# Side-chain replacements in a minibinder against CinA

The target is the damage-inducible protein CinA from Alphaproteobacteria.

Target sequence: MSILPQNIATLAAEVITAAKTKDWYVATAESCTGGLIGGALTDVAGSSSAVDRGFITYTNKAKMQVLGVKSDTLRAVGAVAEATAREMALGAIAQSASHVAVAVTGIAGPGGTTDKPGGRVHLATATRNGVSEHRQMDYGDIGRDEVRLATIATALEMLIQAIETAET

Starting binder sequence: QRRSRRRRRERVASLVRRMIYALERRKQQPGVSEEEREEIDRAIRVLRETLAGLKGDSEEAIDFGMQLIEYYADRFFQ

In silico complex, binder last:
Amino acid sequence: MSILPQNIATLAAEVITAAKTKDWYVATAESCTGGLIGGALTDVAGSSSAVDRGFITYTNKAKMQVLGVKSDTLRAVGAVAEATAREMALGAIAQSASHVAVAVTGIAGPGGTTDKPGGRVHLATATRNGVSEHRQMDYGDIGRDEVRLATIATALEMLIQAIETAET
Amino acid sequence: QRRSRRRRRERVASLVRRMIYALERRKQQPGVSEEEREEIDRAIRVLRETLAGLKGDSEEAIDFGMQLIEYYADRFFQ
């Protein structure tokens, strides 16, 4: 039984099953979710054979130092943007040699700006053989906890898709 | 467009192979720590998988390969 909602526990189990089937390791690159994607994955029995590591990079400096997000990217578009999410996912692959990574960066709330409202999250996956996908989600003003939970669910769905569509 | 993508793919594949070679040489240099050797080994694994993925003939794979070259150049050869 997971300490997280049942829909998230189900998705996490699906990620672990898909990764084990391919003999793949998963990494996470988290900002607004604070490590909860990694928490959901590692809560699954047998996850130690499928989860390599998680990166938690809450500040722009950490994104640059830990994941190699370019300073020019952060200056041009900020932390909550497609380019930033894609660079976070690439960095997670490059640093860990995991087979697949998911990155999330967004504004859980409260607050936000006109350009980057609360509930906006950018998510990206990358695989070691060069496939990358991106999603912008605008979850809206549904509360900080609900934005974080929705982000975890979306990230796990994207991981399932990345693992299942990848060529071996 | 297919000709342009094929030329670009071949160019990126050549750069990936050169990066692998450069990293193997760096790994052999005196004074390189065990931690740095492990980082280099991980980088070489990623680059080899990326090279294999370029056969998939996708713009995304080519772009990813170029981004990895830039990432590792900055990390190891700054």
């Amino acid at each position: 039984m997971s300490i997280l909602p049942q829909n998230i526990a189900t998705l996490a189990a699906e990620v672990i099953t898909a990764a084990k089937t391919k003999d793949w390791y998963v990494a996470t690159a988290e900002s607004c979710t604070g490590g909860l994607i990694g928490g959901a994955l590692t809560d699954v029995a047998g996850s130690s054979s499928a989860v390599d590591r998680g990166f938690i990079t809450y500040t722009n400096k950490a994104k640059m130092q830990v994941l190699g997000v370019k300073s020019d990217t952060l200056r041009a578009v900020g932390a909550v943007a497609e380019a930033t999410a894609r660079e976070m996912a690439l960095g997670a692959i490059a640093q860990s040699a995991s087979h697949v990574a998911v990155a999330v960066t967004g504004i859980a709330g409260p607050g936000g700006t006109t350009d980057k409202p609360g509930g906006r999250v950018h998510l990206a996956t990358a695989t070691r053989n060069g496939v990358s996908e991106h999603r912008q989600m605008d979850y809206g003003d549904i509360g900080r906890d609900e934005v974080r939970l929705a982000t975890i669910a979306t990230a796990l769905e994207m991981l399932i898709q990345a693992i299942e569509t990848a060529e071996t | 467009q297919r000709r342009s993508r094929r030329r670009r793919r071949e160019r990126v594949a050549s750069l990936v192979r050169r990066m692998i070679y450069a990293l193997e040489r760096r790994k052999q240099q005196p004074g390189v720590s065990e931690e740095e050797r492990e980082e280099i080994d991980r980088a070489i694994r990623v680059l080899r998988e990326t090279l294999a993925g370029l056969k998939g003939d996708s713009e995304e794979a080519i772009d990813f390969g170029m981004q990895l070259i830039e990432y590792y150049a900055d990390r190891f050869f700054q």

Every structure and binding outcome here comes from computation, not from experiment.

1. Is R45G likely to strengthen binding? No, it is predicted to be about neutral. Arg45, in the binder's second helix, sits near the like charge of target Arg128. Glycine removes that pairing and hydrogen-bonds to Arg128 through its backbone, but binder Arg42 loses its hold on target Gln95 and Ser96, and binder Val46 slips off target Ala97. The gains and losses may cancel, and the starting design stays.

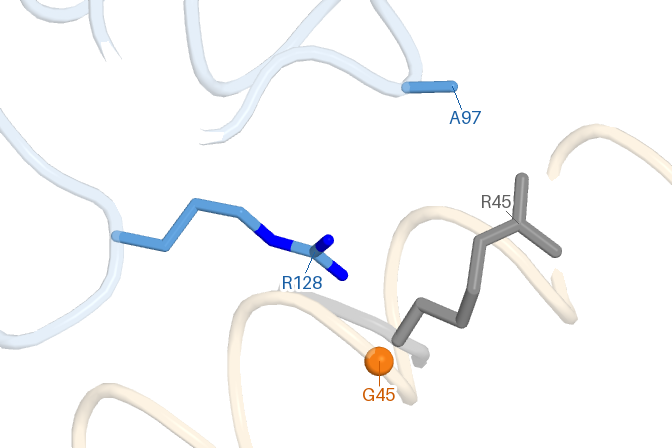
R45G beside target Ala97 and Arg128, with the old side chain in gray, the new residue in orange and the target in blue. Throughout, dashed lines are the polar contacts of just the one model drawn; the description keeps to bonds found in a majority of the models.

2. Does the F64R/L68Y variant show enhanced affinity over the best design so far? No, predicted affinity is greatly diminished, with no reliable bound structure. In the binder's third helix, Phe64 rests against target Leu90 and Gly130, and Leu68 against target Leu90 and Ala94. A charge and a larger, more polar ring probably suit this nonpolar patch poorly, though neither can be blamed alone.

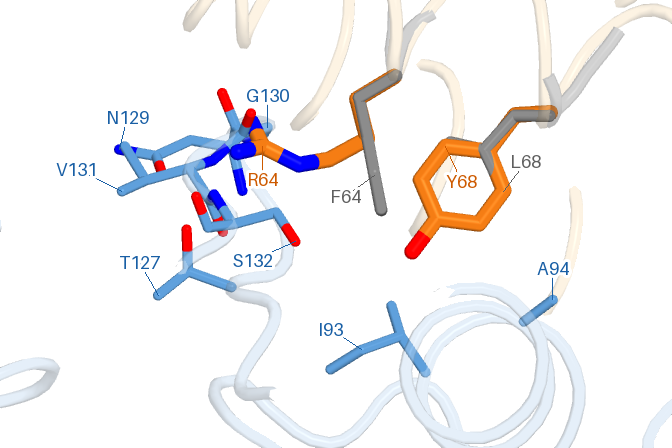
F64R/L68Y overlaid on the earlier pose, near target Ile93, Ala94, Asn129 and Gly130.

3. True or false: E49L/Y72L strengthens binding to the target. False; modelled binding gets far weaker, and the binder's placement becomes uncertain. Binder Glu49 lies against target Arg128, while binder Tyr72 touches target Ala94 and hydrogen-bonds to its backbone. Leucine side chains offer neither a complementary charge nor a hydrogen bond, so either loss could matter.

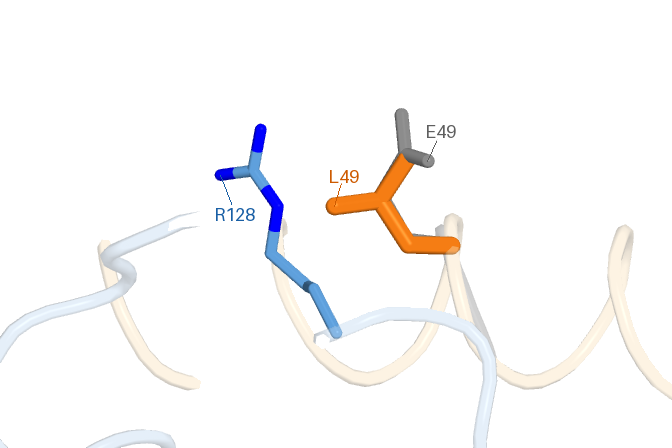
E49L overlaid on the earlier pose, beside target Arg128.

4. Does Y71W cost anything in binding? No, it brings a predicted gain. Tyr71, in the binder's third helix, covers target Leu67, Gly68, Leu90, Gly91 and Ala94 and hydrogen-bonds to Gln95. Tryptophan keeps that coverage, packs against Gln95 and forms a hydrogen bond to the Leu67 backbone instead. Its broader ring plausibly fits well where small glycine and alanine residues leave room. This variant becomes the best design so far.

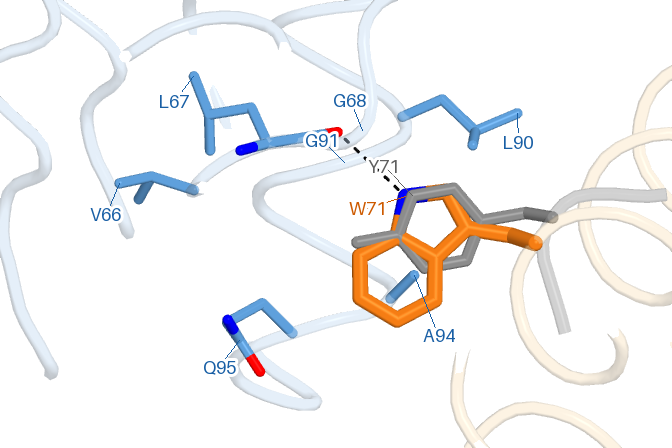
Y71W among target Leu67, Gly68, Leu90, Gly91, Ala94 and Gln95.

5. Does E60K/Q67L compromise recognition of the target? Yes, predicted recognition is severely compromised, and no dependable complex emerges. In the binder's third helix, Glu60 only grazes target Gly130, and Gln67 leans on target Leu90. Leucine would seem a reasonable partner for Leu90, so these contacts do not explain the result. The charge reversal or the loss of glutamine's polar tip might contribute.

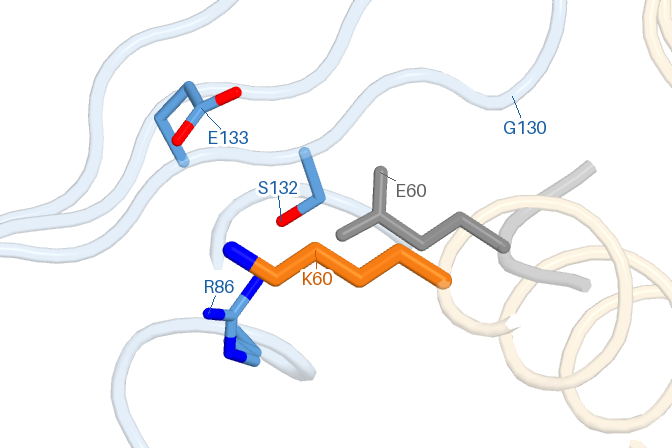
E60K near target Arg86, Gly130, Ser132 and Glu133.

6. If R42Y were made, would binding suffer? Yes, it is expected to suffer greatly, leaving no trustworthy binding arrangement. Arg42, in the binder's second helix, hydrogen-bonds to the backbone of target Gln95 and lies along Ser96 and Ala97, at the end of a target helix. Tyrosine removes a like charge near target Arg53, but its rigid ring probably cannot reproduce arginine's flexible reach to that backbone.

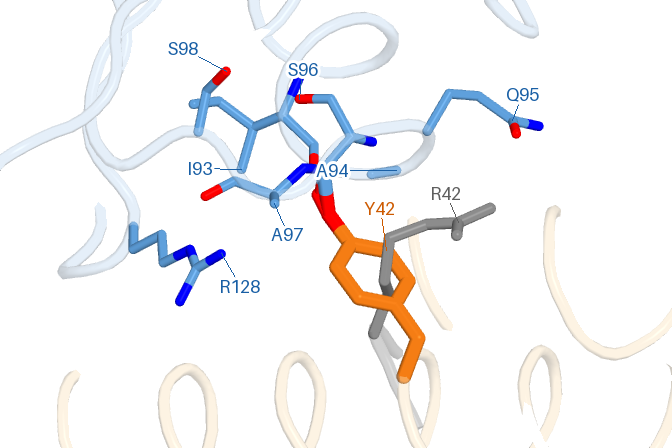
R42Y beside target Gln95, Ser96 and Ala97.

7. Is R42Y/Y72R likely to strengthen binding? No, it probably weakens it drastically, and the model finds no convincing fit. The variant replaces both binder Arg42, which bonds to the target's Gln95 backbone, and binder Tyr72, which bonds to the Ala94 backbone. Since R42Y alone already causes a large drop, this shows only that arginine at binder position 72 does not rescue it.

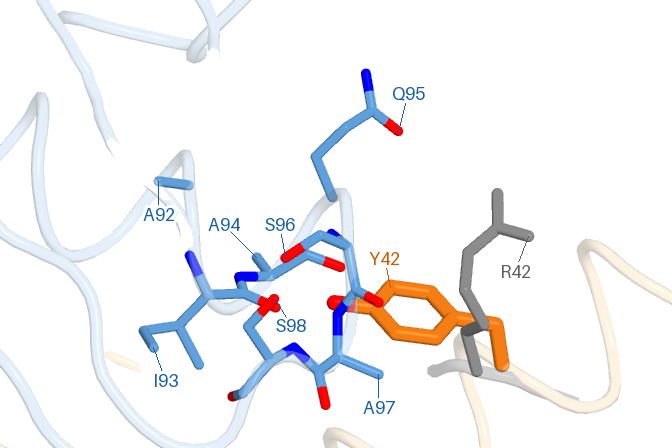
R42Y overlaid on the earlier pose, near target Ala94, Gln95, Ser96 and Ala97.

8. Does the T50S/A61R variant show enhanced affinity over the best design so far? Yes, predicted affinity is greatly enhanced. Binder Thr50 only brushes target Arg128, and the serine makes no lasting contact. Binder Ala61 hardly reaches target Gly130, whereas arginine extends to hydrogen-bond with the backbone of Asn129 in a target loop. Binder Glu60 also gains a bond to the target's Ser132 backbone, and binder Phe64 settles against target Arg128, although binder Leu68 eases off target Ala94. A firmer grip on this loop and strand may explain the gain, but neither replacement is tested alone. Both join Trp71 in the best design so far.

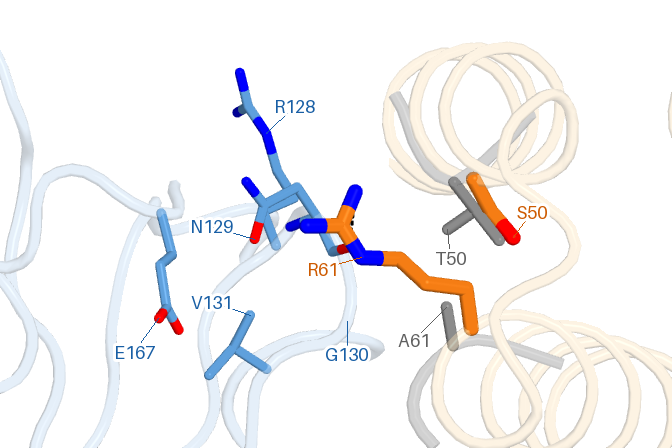
T50S/A61R near target Arg128, Asn129, Gly130 and Val131.

9. True or false: R42A/Q67M strengthens binding to the target. False; computed binding gets much weaker, with no well-defined pose. Alanine is too short to replace binder Arg42's bond to the target's Gln95 backbone, while methionine alters binder Gln67's contact with target Leu90. Losing the arginine is a plausible cause, though the methionine may contribute.

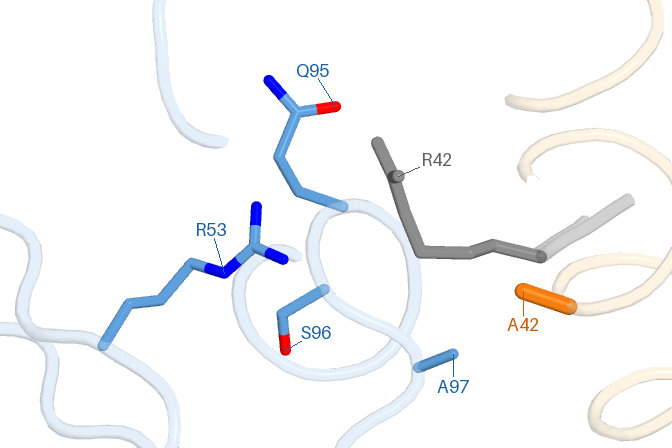
R42A near target Arg53, Gln95, Ser96 and Ala97.

10. Does R42N/E70K cost anything in binding? Yes, much of the predicted binding is lost. Of Arg42's target partners, the shorter asparagine retains only Ala97. Binder Glu70 forms a salt bridge with target Lys70, and its lysine replacement makes no stable contact, as might be expected of like charges. Binder Arg61 and Trp71 also lose their bonds to the target backbone. A new salt bridge from binder Glu60 to target Arg86 and renewed packing of binder Leu68 on target Ala94 apparently cannot compensate.

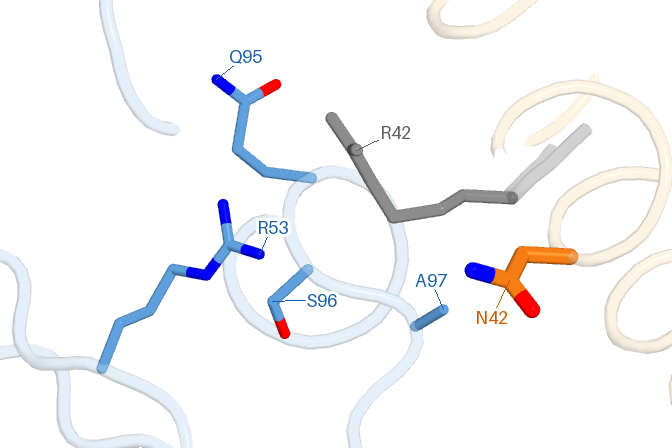
R42N near target Arg53, Gln95, Ser96 and Ala97.

11. Does R42I compromise recognition of the target? Yes, recognition is compromised in the model. Isoleucine packs against target Gln95, Ser96 and Ala97, and binder Trp71 picks up contact with target Gly68 and Leu90, but the hydrogen bond to the Gln95 backbone is gone. This suggests that arginine's polar tip is worth more than the added packing, even with target Arg53 nearby.

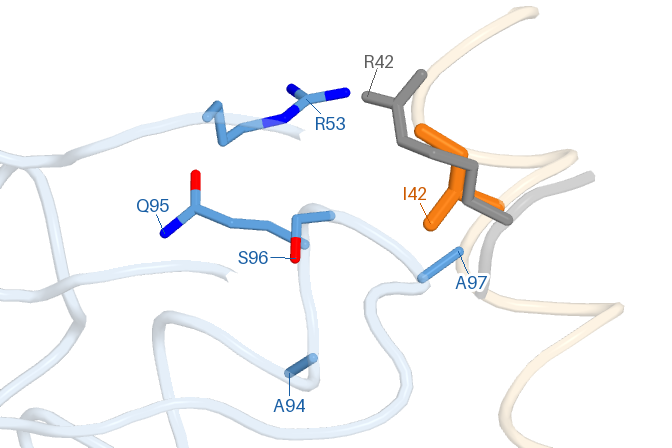
R42I beside target Arg53, Gln95, Ser96 and Ala97.

12. If E60D/L68H were made, would binding suffer? Yes, predicted binding would suffer badly, and the pose becomes unreliable. Aspartate keeps binder Glu60's charge but may be too short to reach the target's Ser132 backbone. Binder Leu68 now only skims target Leu90 and Ala94, yet a polar histidine could still sit poorly there. The two effects cannot be separated.

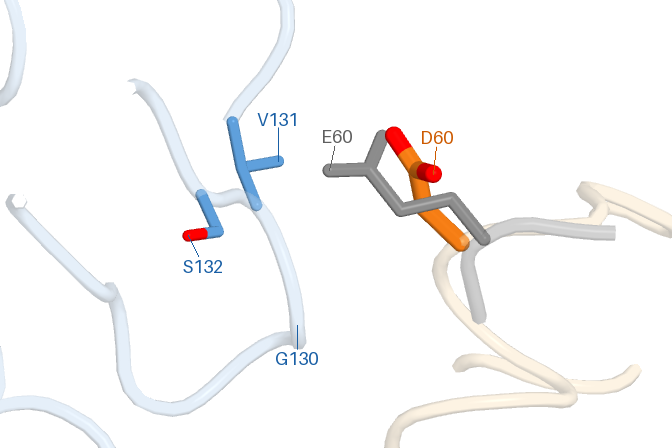
E60D overlaid on the earlier pose, near target Gly130, Val131 and Ser132.

13. Is E39A/V46P likely to strengthen binding? No, it probably weakens it sharply, with no credible complex predicted. Binder Glu39 scarcely meets target Gln95, whereas binder Val46 nestles against target Ala97 and Arg128. Proline lacks the backbone NH that a helix needs and could distort the binder's second helix, making it the likelier, though unproven, cause.

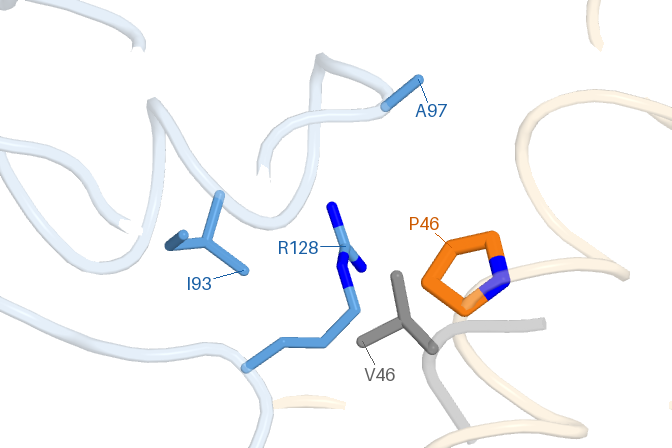
V46P near target Ile93, Ala97 and Arg128.

14. Does the E49L/W71M variant show enhanced affinity over the best design so far? No, computed affinity is heavily diminished, and the binder finds no settled position. Binder Glu49 now forms a salt bridge with target Arg128 and also touches Asn129; leucine cannot supply that charge. Methionine lacks both the broad ring of binder Trp71 and the NH that can bond to the target's Leu67 backbone. Either loss could be responsible.

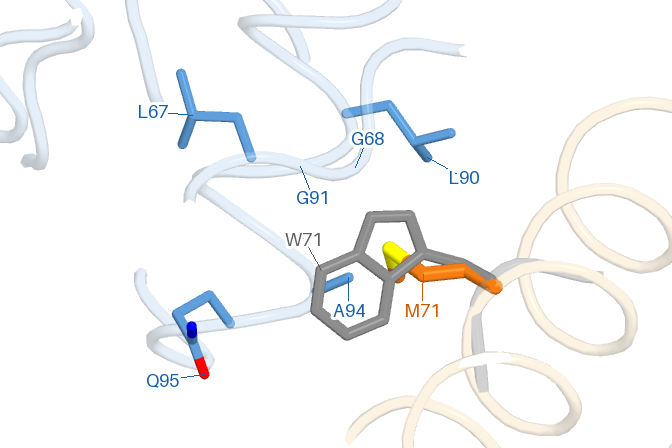
W71M overlaid on the earlier pose, among target Leu67, Gly68, Leu90, Gly91, Ala94 and Gln95.

15. True or false: L54I strengthens binding to the target. False; predicted binding gets weaker. Neither leucine nor isoleucine at this position in the binder's second helix makes sustained contact with the target, so the interface offers no explanation. Isoleucine branches close to the backbone and might disturb the binder's own packing.

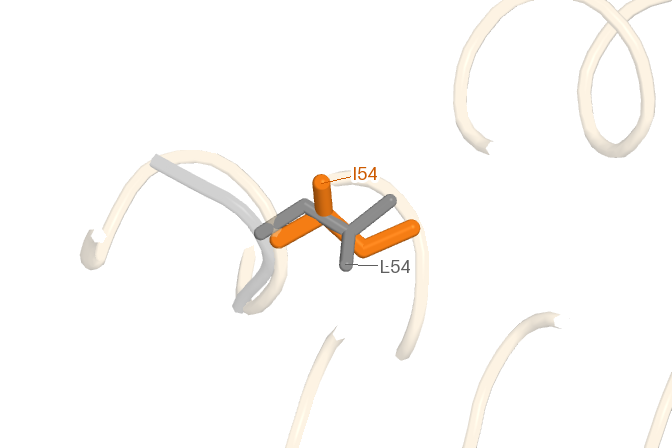
L54I in the binder, with no target residue close enough to be drawn.

16. Does E49T/F64M cost anything in binding? Yes, the predicted loss is large, and no bound arrangement is well supported. Threonine cannot make binder Glu49's salt bridge with target Arg128, and methionine replaces the flat ring with which binder Phe64 spans target Leu90, Arg128, Asn129 and Gly130. Both replacements probably loosen the hold on the same target loop, in unknown proportions.

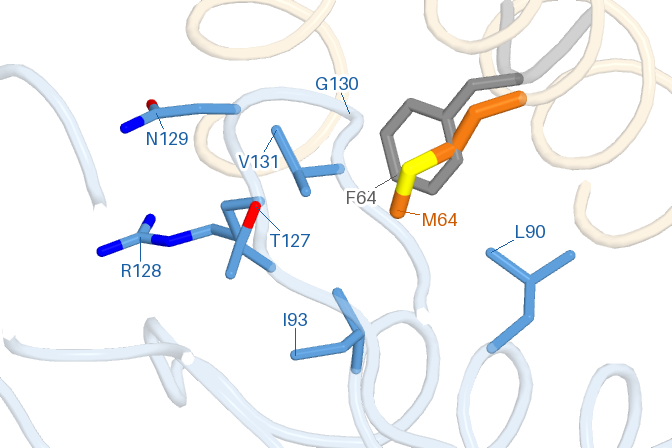
F64M near target Leu90, Arg128, Asn129 and Gly130.

The best design overall is variant 8, which carries T50S/A61R/Y71W. It has a confidently modelled interface and is predicted to bind far better than the starting design.

Final binder sequence: QRRSRRRRRERVASLVRRMIYALERRKQQPGVSEEEREEIDRAIRVLRESLAGLKGDSEERIDFGMQLIEWYADRFFQ

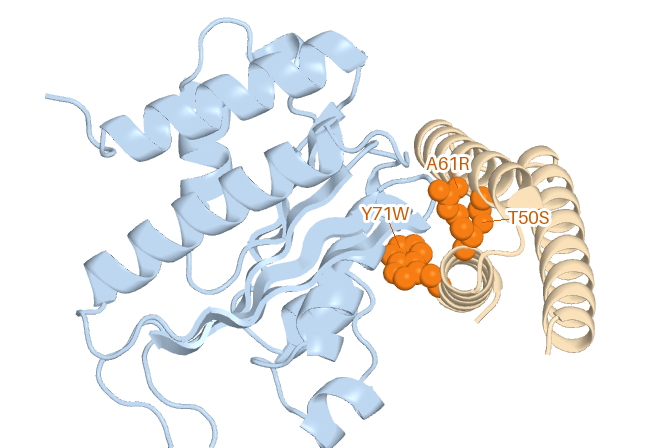
The whole final complex, with the target in pale blue, the binder in pale orange and the side chains that differ from the start as orange spheres.

What does this target want from a binder? The predictions favor aromatic rings over its nonpolar patch, flanked by side chains that reach its backbone. Single replacements give the clearest evidence: tryptophan is preferred to tyrosine at binder position 71, over target Gly91 and Ala94, and arginine is preferred to tyrosine or isoleucine at binder position 42, beside target Gln95.

Paired replacements suggest the rest. The predictions favor binder Arg61, introduced with Ser50, and binder Glu60 for reaching the backbone of target Asn129 and Ser132, respectively. They also favor glutamates at binder positions 49 and 70, opposite target Arg128 and Lys70. Binder Val46, Phe64, Gln67, Leu68 and Tyr72 are best kept along the surface around target Leu90, Ala94 and Ala97, while binder position 45 tolerates glycine. The changes to avoid, on these predictions, are shortening the hydrogen-bonding side chains, removing or reversing the acidic charges, adding polar groups over the nonpolar patch and putting proline in the second helix. Even away from the interface, they favor keeping binder Leu54 over isoleucine.